The target is the alpha subunit of phenylalanyl-tRNA synthetase from Bacillales.

Target sequence: MYFENTNLENLTADQELIVSIMKKHGLECDGGWDYERMTFDKRFDTREGRYYLRVFAYAISGDVGAHDAILTLMKPALGKYYYPHGVEYGDDEVYPAHLVKKCEEILKKVKLELDQFAIEPINKNNFEPVDAH

Starting minibinder sequence: SEEEEKELFKAIAFGILEALLKYGKDPKKFGMIYSFWKAKLIKLIIEAPELREAYNFHMEFAKAYSKGDLKKQEEIAKKYLGL

This is the structural model for those sequences.
């Protein structure tokens, strides 16, 4: 399933801040996609199976892993893991309501913390303006 | 406290400047030391978001570092240290 109402989609910020805030909330980097994409994963082991909360990102400036990289977040997802085939996000899966609610709470906290560092791409600035005072 | 956070920022920026002056022409060694201080800087930024000078320093310095501009890196660090 995908989370449509988190407002994380298209949030743009410094990679190091995104990585650190994601890790604070238990979402670890997948460390191996390529120079342009990164995935943040949190694993859940439940009676119904293993699930992953995932937030995908791509680099809009610099390469993934560079000290000055800027990432844009994509739509977050919750998927069920099927060993050894992978994670499925289909609507035909039943996602435990308590897990969906927990993931929504995590994503809300991530959104609130990242908002302080969000860069406004529409304003043609690559960085959030210095405090207006 | 805000004073402790400001002092921690100055210590981090000074540690980066000292490493730059000593090892700036050794990219592997400077890169390792910069990564060490950057981890502390990122934690400080997240824990003290009102300390905007730490955020601004990170954004400016990281850009100069990625360009390999040693003079700009020194200029930025000295600016934030009041040197």
């Amino acid at each position: 399933m995908y989370f449509e109402n988190t407002n994380l989609e298209n949030l743009t910020a410094d990679q190091e801040l995104i990585v650190s805030i994601m890790k604070k909330h238990g979402l670890e980097c997948d460390g191996g996609w390529d120079y342009e994409r990164m995935t943040f994963d949190k694993r859940f082991d439940t009676r119904e199976g293993r699930y992953y909360l995932r937030v995908f990102a791509y680099a809009i400036s610099g390469d993934v892993g560079a000290h000055d990289a800027i990432l844009t977040l994509m739509k977050p997802a919750l998927g069920k893991y099927y060993y050894p085939h992978g994670v499925e996000y289909g609507d035909d899966e039943v996602y435990p309501a308590h897990l969906v609610k927990k993931c929504e709470e995590i994503l809300k906290k991530v959104k609130l913390e990242l908002d302080q560092f969000a860069i406004e791409p529409i304003n043609k600035n690559n960085f959030e303006p210095v405090d207006a005072h | 406290s805000e004073e402790e956070e400001k002092e921690l920022f100055k210590a981090i920026a000074f540690g980066i400047l000292e490493a730059l002056l000593k090892y700036g022409k050794d990219p592997k060694k400077f890169g390792m030391i910069y990564s060490f201080w950057k981890a502390k800087l990122i934690k400080l930024i997240i824990e003290a978001p009102e300390l905007r000078e730490a955020y601004n320093f990170h954004m400016e310095f990281a850009k100069a570092y990625s360009k390999g501009d040693l003079k700009k890196q020194e200029e930025i660090a000295k600016k934030y240290l009041g040197l």

All structures and binding effects described here are computed predictions, not measurements.

Consider Y55F. Relative to the starting design, predicted affinity is sharply lowered. The binder's Tyr55, on helix 3, rests against the target's Leu17 and Phe117. Phenylalanine keeps the ring and loses only the hydroxyl, yet the mutant cannot be placed reliably on the target. The contacts do not explain so large an effect. The starting sequence remains the working design.

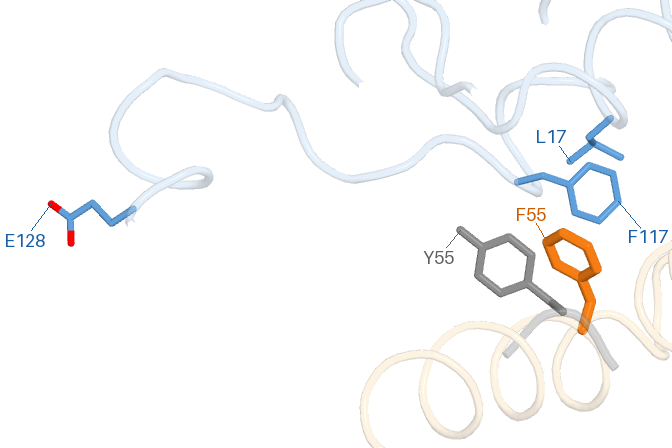
Y55F beside target Leu17, Phe117 and Glu128, with the old side chain in gray, the new one in orange and target residues in blue. These views use one predicted model apiece and draw its polar contacts as dashes; only those that persist from model to model count as bonds in the text.

The predicted affinity conferred by I46V exceeds that of the working design. On binder helix 2, Ile46 touches the target's Leu17, Ser20 and Ile21, whereas valine, one carbon smaller, reaches only Ile21. The binder's His58 also loses contact with target Glu16. Fewer contacts need not mean a poorer fit, and a smaller side chain may let the helices settle together more comfortably. I46V is carried forward.

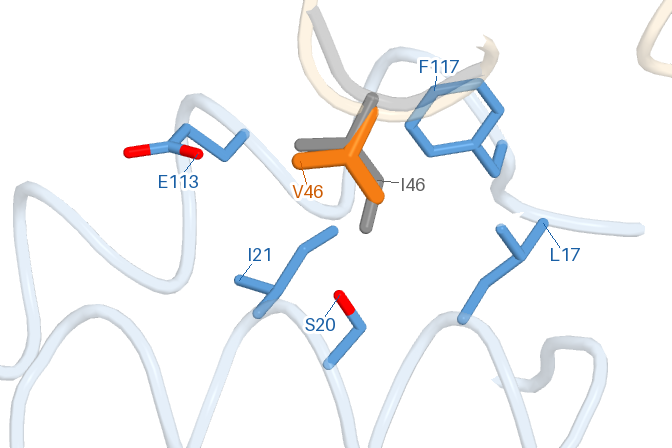
I46V with target Leu17, Ser20 and Ile21.

Y55W is likely a major setback. Tryptophan puts a larger, fused ring system where the binder's tyrosine meets target Leu17 and Phe117, and no dependable bound arrangement emerges. The extra bulk may be hard to accommodate, though size cannot also explain the earlier result with phenylalanine. Tyr55 stays.

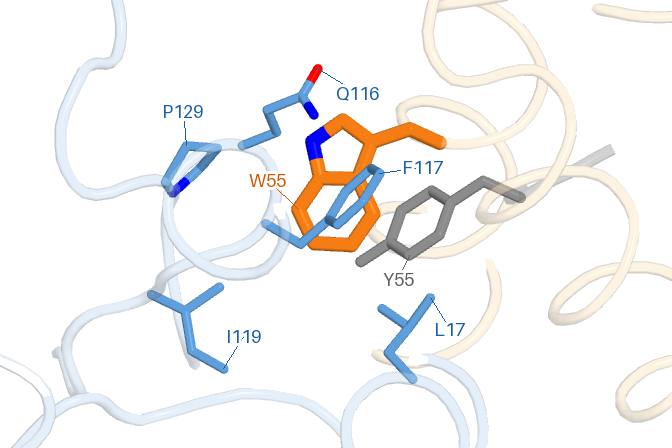
Y55W among target Leu17, Gln116, Phe117 and Ile119.

Computed against the working design, the combination of Y34D, I45M and M59L is strongly negative for binding. Beforehand, binder Tyr34 lies against target His67, binder Ile45 against target Leu17 and Phe117, and binder Met59 against target Asp14. The mutant has no trustworthy placement on the target. Because it swaps a ring for a short acid and reshapes two nonpolar side chains at once, it cannot show which change matters. None is kept.

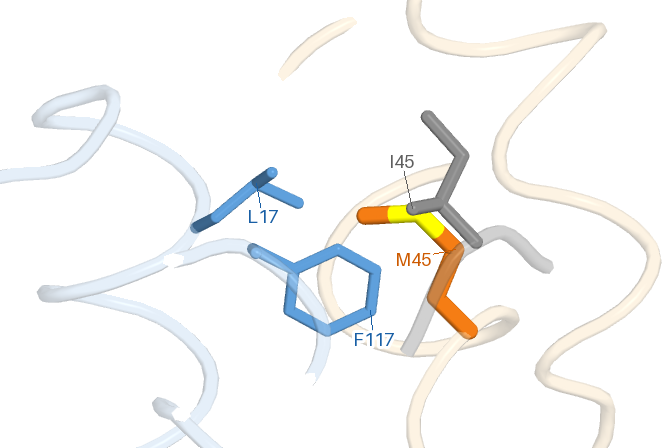
I45M from the triple mutant, laid onto the earlier design's pose, with target Leu17 and Phe117.

Against the working design, I45M alone is predicted to make a far poorer binder. Again the binding arrangement becomes uncertain, so this mutation could account for the previous loss, although that does not clear its companions. Isoleucine branches close to the backbone and has few conformations available. It may fit target Leu17 and Phe117 more snugly than the longer, more flexible methionine, even though both are nonpolar. Ile45 stays.

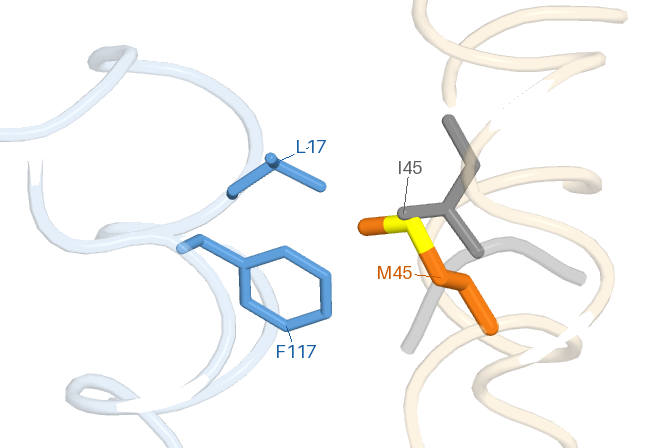
I45M alone, laid onto the earlier design's pose, with target Leu17 and Phe117.

Consider K43E, on binder helix 2. Relative to the working design, predicted affinity is raised. Neither lysine nor glutamate makes a lasting contact with the target here, but the binder's Glu47, one helical turn away, gains a salt bridge to target Lys24. One possibility is that Lys43 competes for Glu47, and reversing its charge frees that neighbor to reach across. A position can thus matter without touching the target. K43E joins the working design.

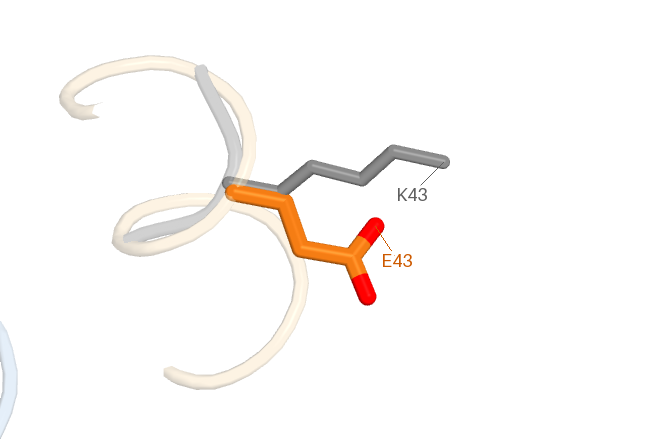
K43E, with no target residue close enough to be drawn.

The modelled affinity conferred by M59K trails that of the working design by a wide margin. Met59, on binder helix 3, lies against target Asp14. A lysine might seem a natural partner for that acid, but it forms no persistent contact with the target. The mutation apparently gives up useful packing without gaining a salt bridge, so Met59 is retained.

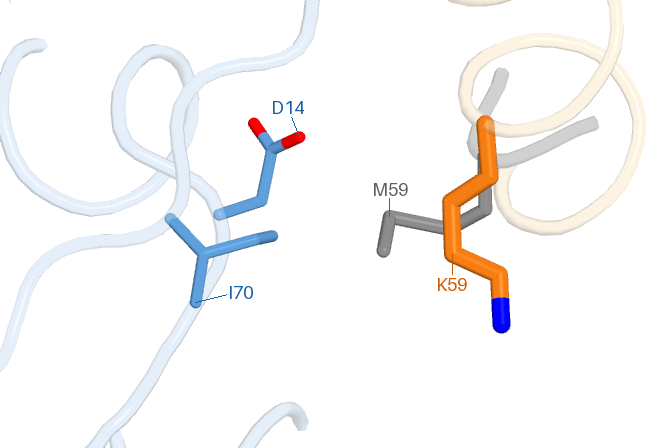
M59K near target Asp14 and Ile70.

K38Y is likely a severe setback. Lys38, on binder helix 2, runs alongside target Glu16 and His67 and hydrogen-bonds to both the backbone and the side chain of that histidine. With tyrosine, the complex has no reliable geometry. A rigid, neutral ring probably cannot reproduce the interactions of a flexible chain with a positive tip, especially next to an acid. The working design keeps Lys38.

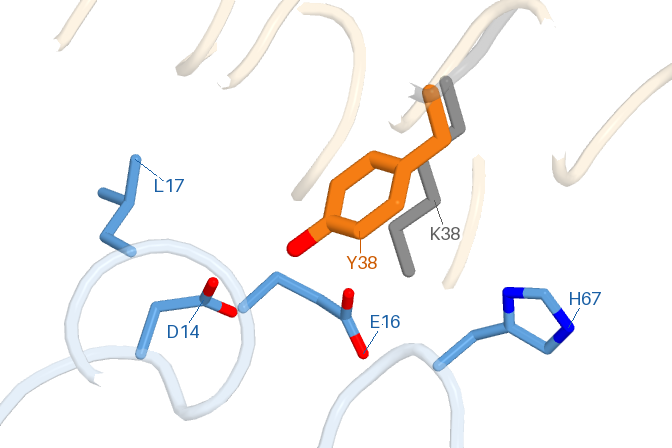
K38Y, laid onto the earlier design's pose, with target Asp14, Glu16, Leu17 and His67.

Computed against the working design, the combination of I42V, H58Y and A62K is positive for binding. On binder helix 2, Val42 preserves the contacts with target Glu16 and Leu17. On helix 3, Tyr58 keeps the histidine's hydrogen bond and packing with target Asp14 and also reaches Leu17. Where binder Ala62 simply touches target Asp68, Lys62 forms salt bridges to target Asp14 and Glu16, leans on His67 and hydrogen-bonds to its backbone.

There are losses too: binder Tyr34 leaves target His67, binder Lys38 gives up its bond to that residue's backbone, and binder Ser66 no longer hydrogen-bonds to target Asp68. The new charge pairing plausibly outweighs these, but this mutant cannot divide the credit among its mutations. All three are carried forward.

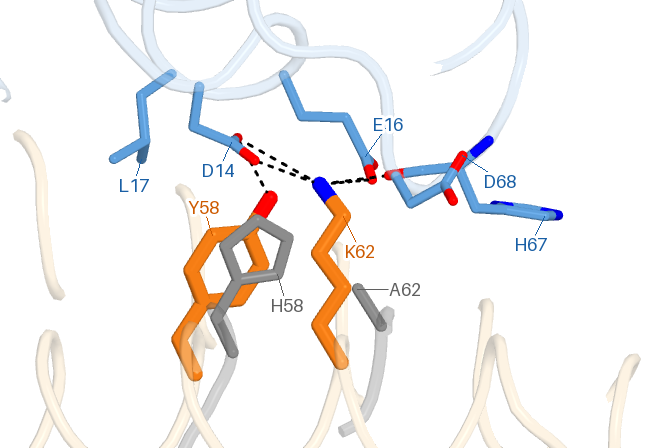
H58Y and A62K with target Asp14, Glu16, Leu17, His67 and Asp68.

Against the updated working design, K62S is predicted to make a poorer binder. Short, neutral serine only grazes target His67 and Asp68, and the salt bridges to Asp14 and Glu16 disappear. Binder Lys38 regains its hydrogen bond to the backbone of target His67 but loses its own salt bridge to Glu16. This single change supports a real contribution from Lys62, probably through its reach and charge, and the lysine stays.

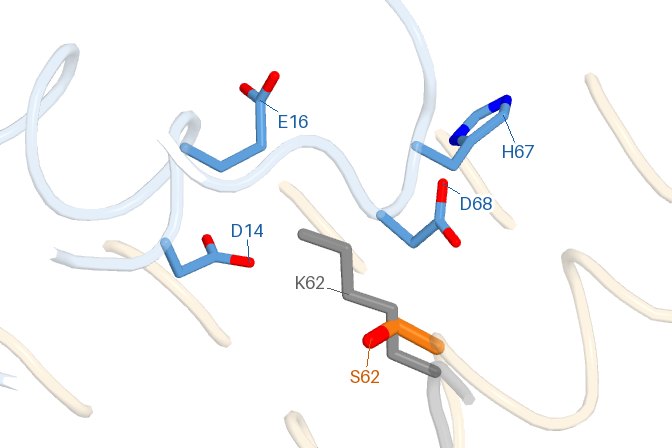
K62S with target Asp14, Glu16, His67 and Asp68.

Consider Y55F again, now in the current working design. Predicted affinity is neither appreciably raised nor lowered. Phe55 maintains the packing against target Leu17 and Phe117 and adds Pro129, while binder Lys63 gains a hydrogen bond to target Asn126. The hydroxyl appears dispensable here, although removing it from the starting design is very costly. Perhaps the intervening mutations anchor the binder well enough to absorb the change. With no clear gain, Tyr55 stays.

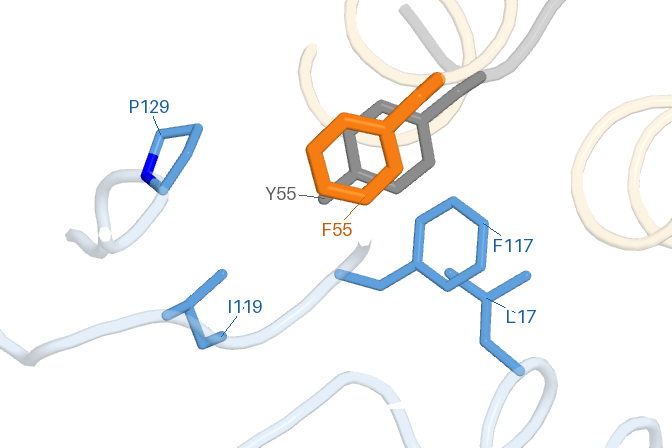
Y55F with target Leu17, Phe117, Ile119 and Pro129.

The expected affinity conferred by I45F, R52N and Y55I together falls far below that of the working design. Binder Ile45 and Tyr55 share the nonpolar patch at target Leu17 and Phe117, and binder Arg52 hydrogen-bonds to the backbone of target Gln116. The mutant finds no convincing way to sit on the target. Exchanging the places of branched and aromatic side chains may spoil the fit, and asparagine may be too short for the hydrogen bond, but these effects cannot be separated. All three are dropped.

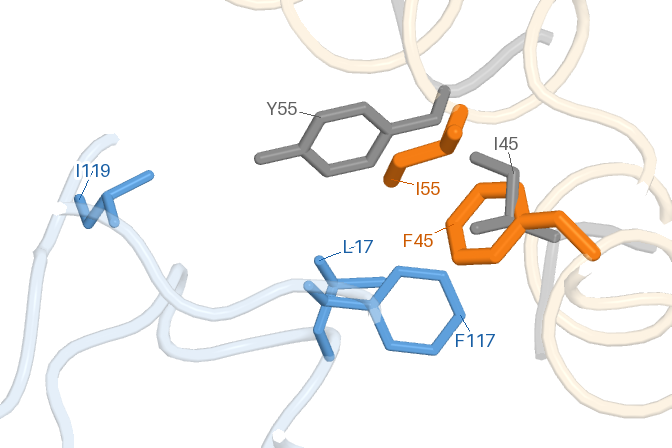
Y55I and I45F with target Leu17, Phe117 and Ile119.

Y65F is likely a wash. Tyr65, on binder helix 3, touches target His67 in the starting design but has no stable partner on the target in the working design, and phenylalanine finds none either. Removing a hydroxyl that the interface does not use would be expected to matter little. The working design is unchanged.

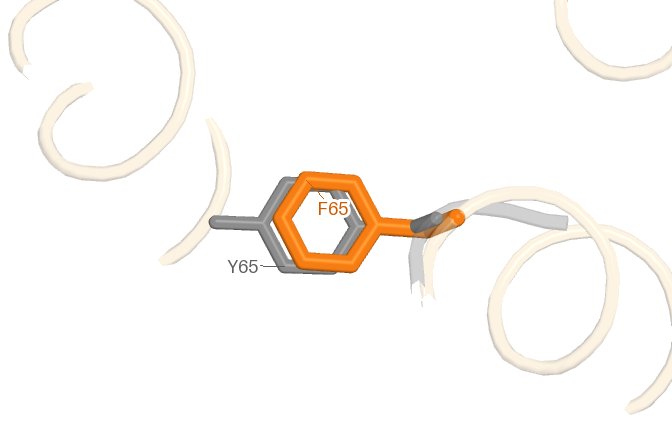
Y65F, with no target residue near enough to be drawn.

Computed against the working design, the combination of V46T, R52L and Y55K is heavily negative for binding. Binder Thr46 still touches target Ile21, as valine does. Leu52, however, has no side-chain donor to replace the arginine's hydrogen bond to target Gln116, and Lys55 keeps target Phe117 but loses Leu17. Losing a polar anchor while bringing a charge to a nonpolar patch is a plausible cause, though no mutation is tested alone. The mutant is set aside.

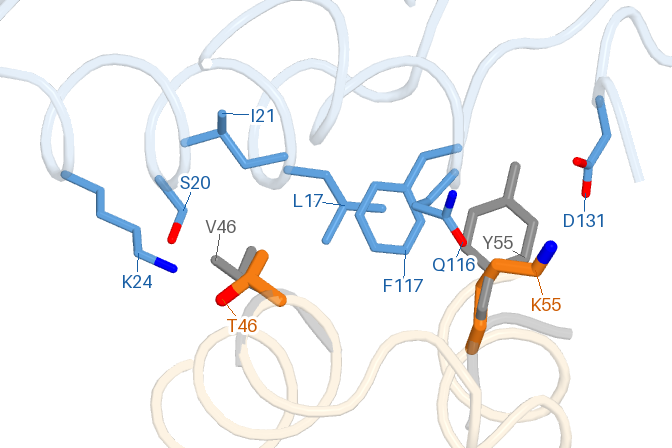
V46T and Y55K with target Leu17, Ile21, Gln116 and Phe117.

Against the working design, V46F is predicted to make a much poorer binder. The ring reaches beyond target Ile21 to Leu17, Ser20 and Phe117, but its neighbors on helix 2 lose out. Binder Lys38 no longer packs against target Glu16, binder Ile45 parts from target Leu17, and binder Glu47 loses its salt bridge to target Lys24. Bulk here may wedge the helix away, which also fits the earlier preference for valine over isoleucine. Val46 stays.

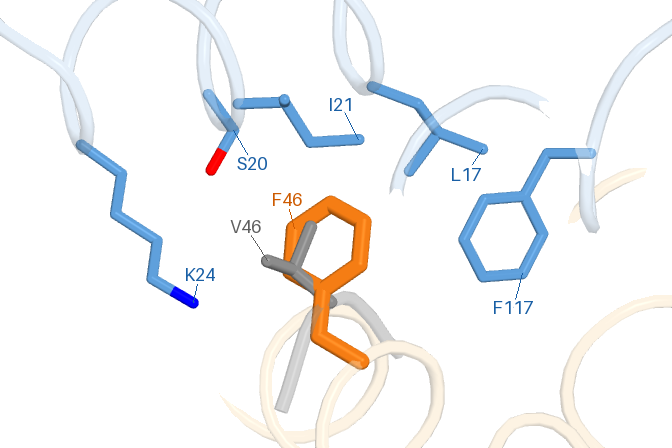
V46F with target Leu17, Ser20, Ile21, Lys24 and Phe117.

Consider M59K again, this time with Val42, Tyr58 and Lys62 in the binder. Relative to the working design, predicted affinity is greatly lowered. As before, methionine's contact with target Asp14 is lost and lysine establishes nothing lasting in its place. Unlike Y55F, this mutation is costly in both settings, which suggests that the methionine's packing remains important. It is not adopted.

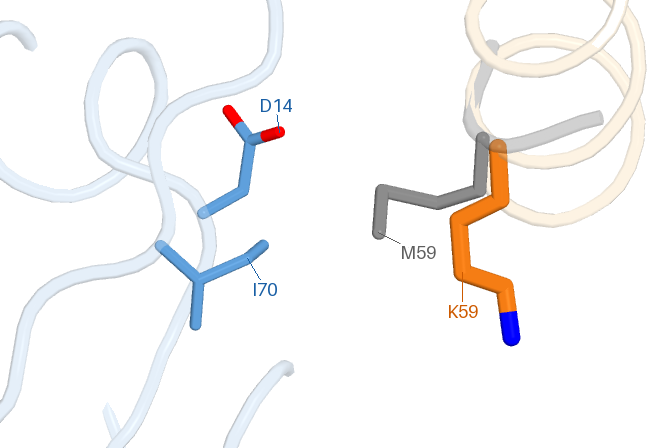
M59K beside target Asp14 and Ile70.

The best design overall carries I42V, K43E, I46V, H58Y and A62K. It is predicted to bind far better than the starting design, and its interface is modelled with confidence.

Final sequence: SEEEEKELFKAIAFGILEALLKYGKDPKKFGMIYSFWKAKLVELIVEAPELREAYNFYMEFKKAYSKGDLKKQEEIAKKYLGL

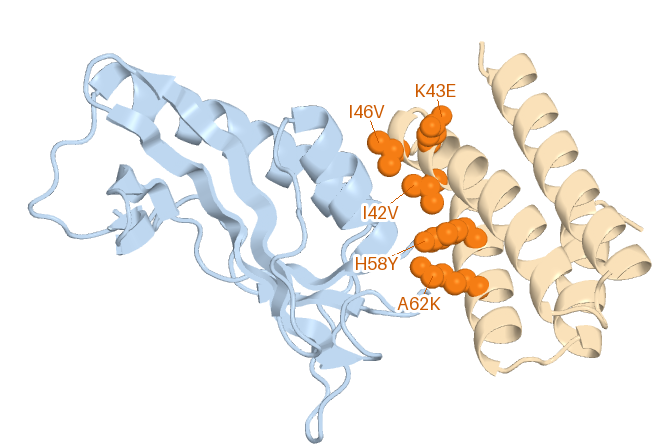
The whole final complex, with the target in pale blue, the binder in pale orange and the side chains that differ from the start as orange spheres.

For this target, the predictions favor closely fitted nonpolar side chains over its Leu17, Ile21 and Phe117. On the binder, that means isoleucine at 45, a small valine at 46 and tyrosine at 55, where phenylalanine is tolerated only in the improved design. Binder Val42 and Pro49 extend this surface. At its edges, binder Arg52 bonds to the backbone of target Gln116, and binder Glu47 pairs with target Lys24, apparently helped by glutamate at binder position 43.

Around the target's Asp14, Glu16 and His67, the predictions favor long, positive side chains at binder positions 38 and 62. Alongside them, binder Tyr58 supplies a hydrogen bond and Met59 supplies packing against target Asp14.

The changes to avoid in the binder are methionine at 45, a bulky ring at 46, tryptophan at 55, tyrosine at 38, serine at 62 and lysine at 59. Replacing Arg52 together with the ring at 55 is also disfavored in the combinations tried. An extra contact or a nearby opposite charge is not enough: the favored side chains reach their partners while leaving the main contacts of the interface in place.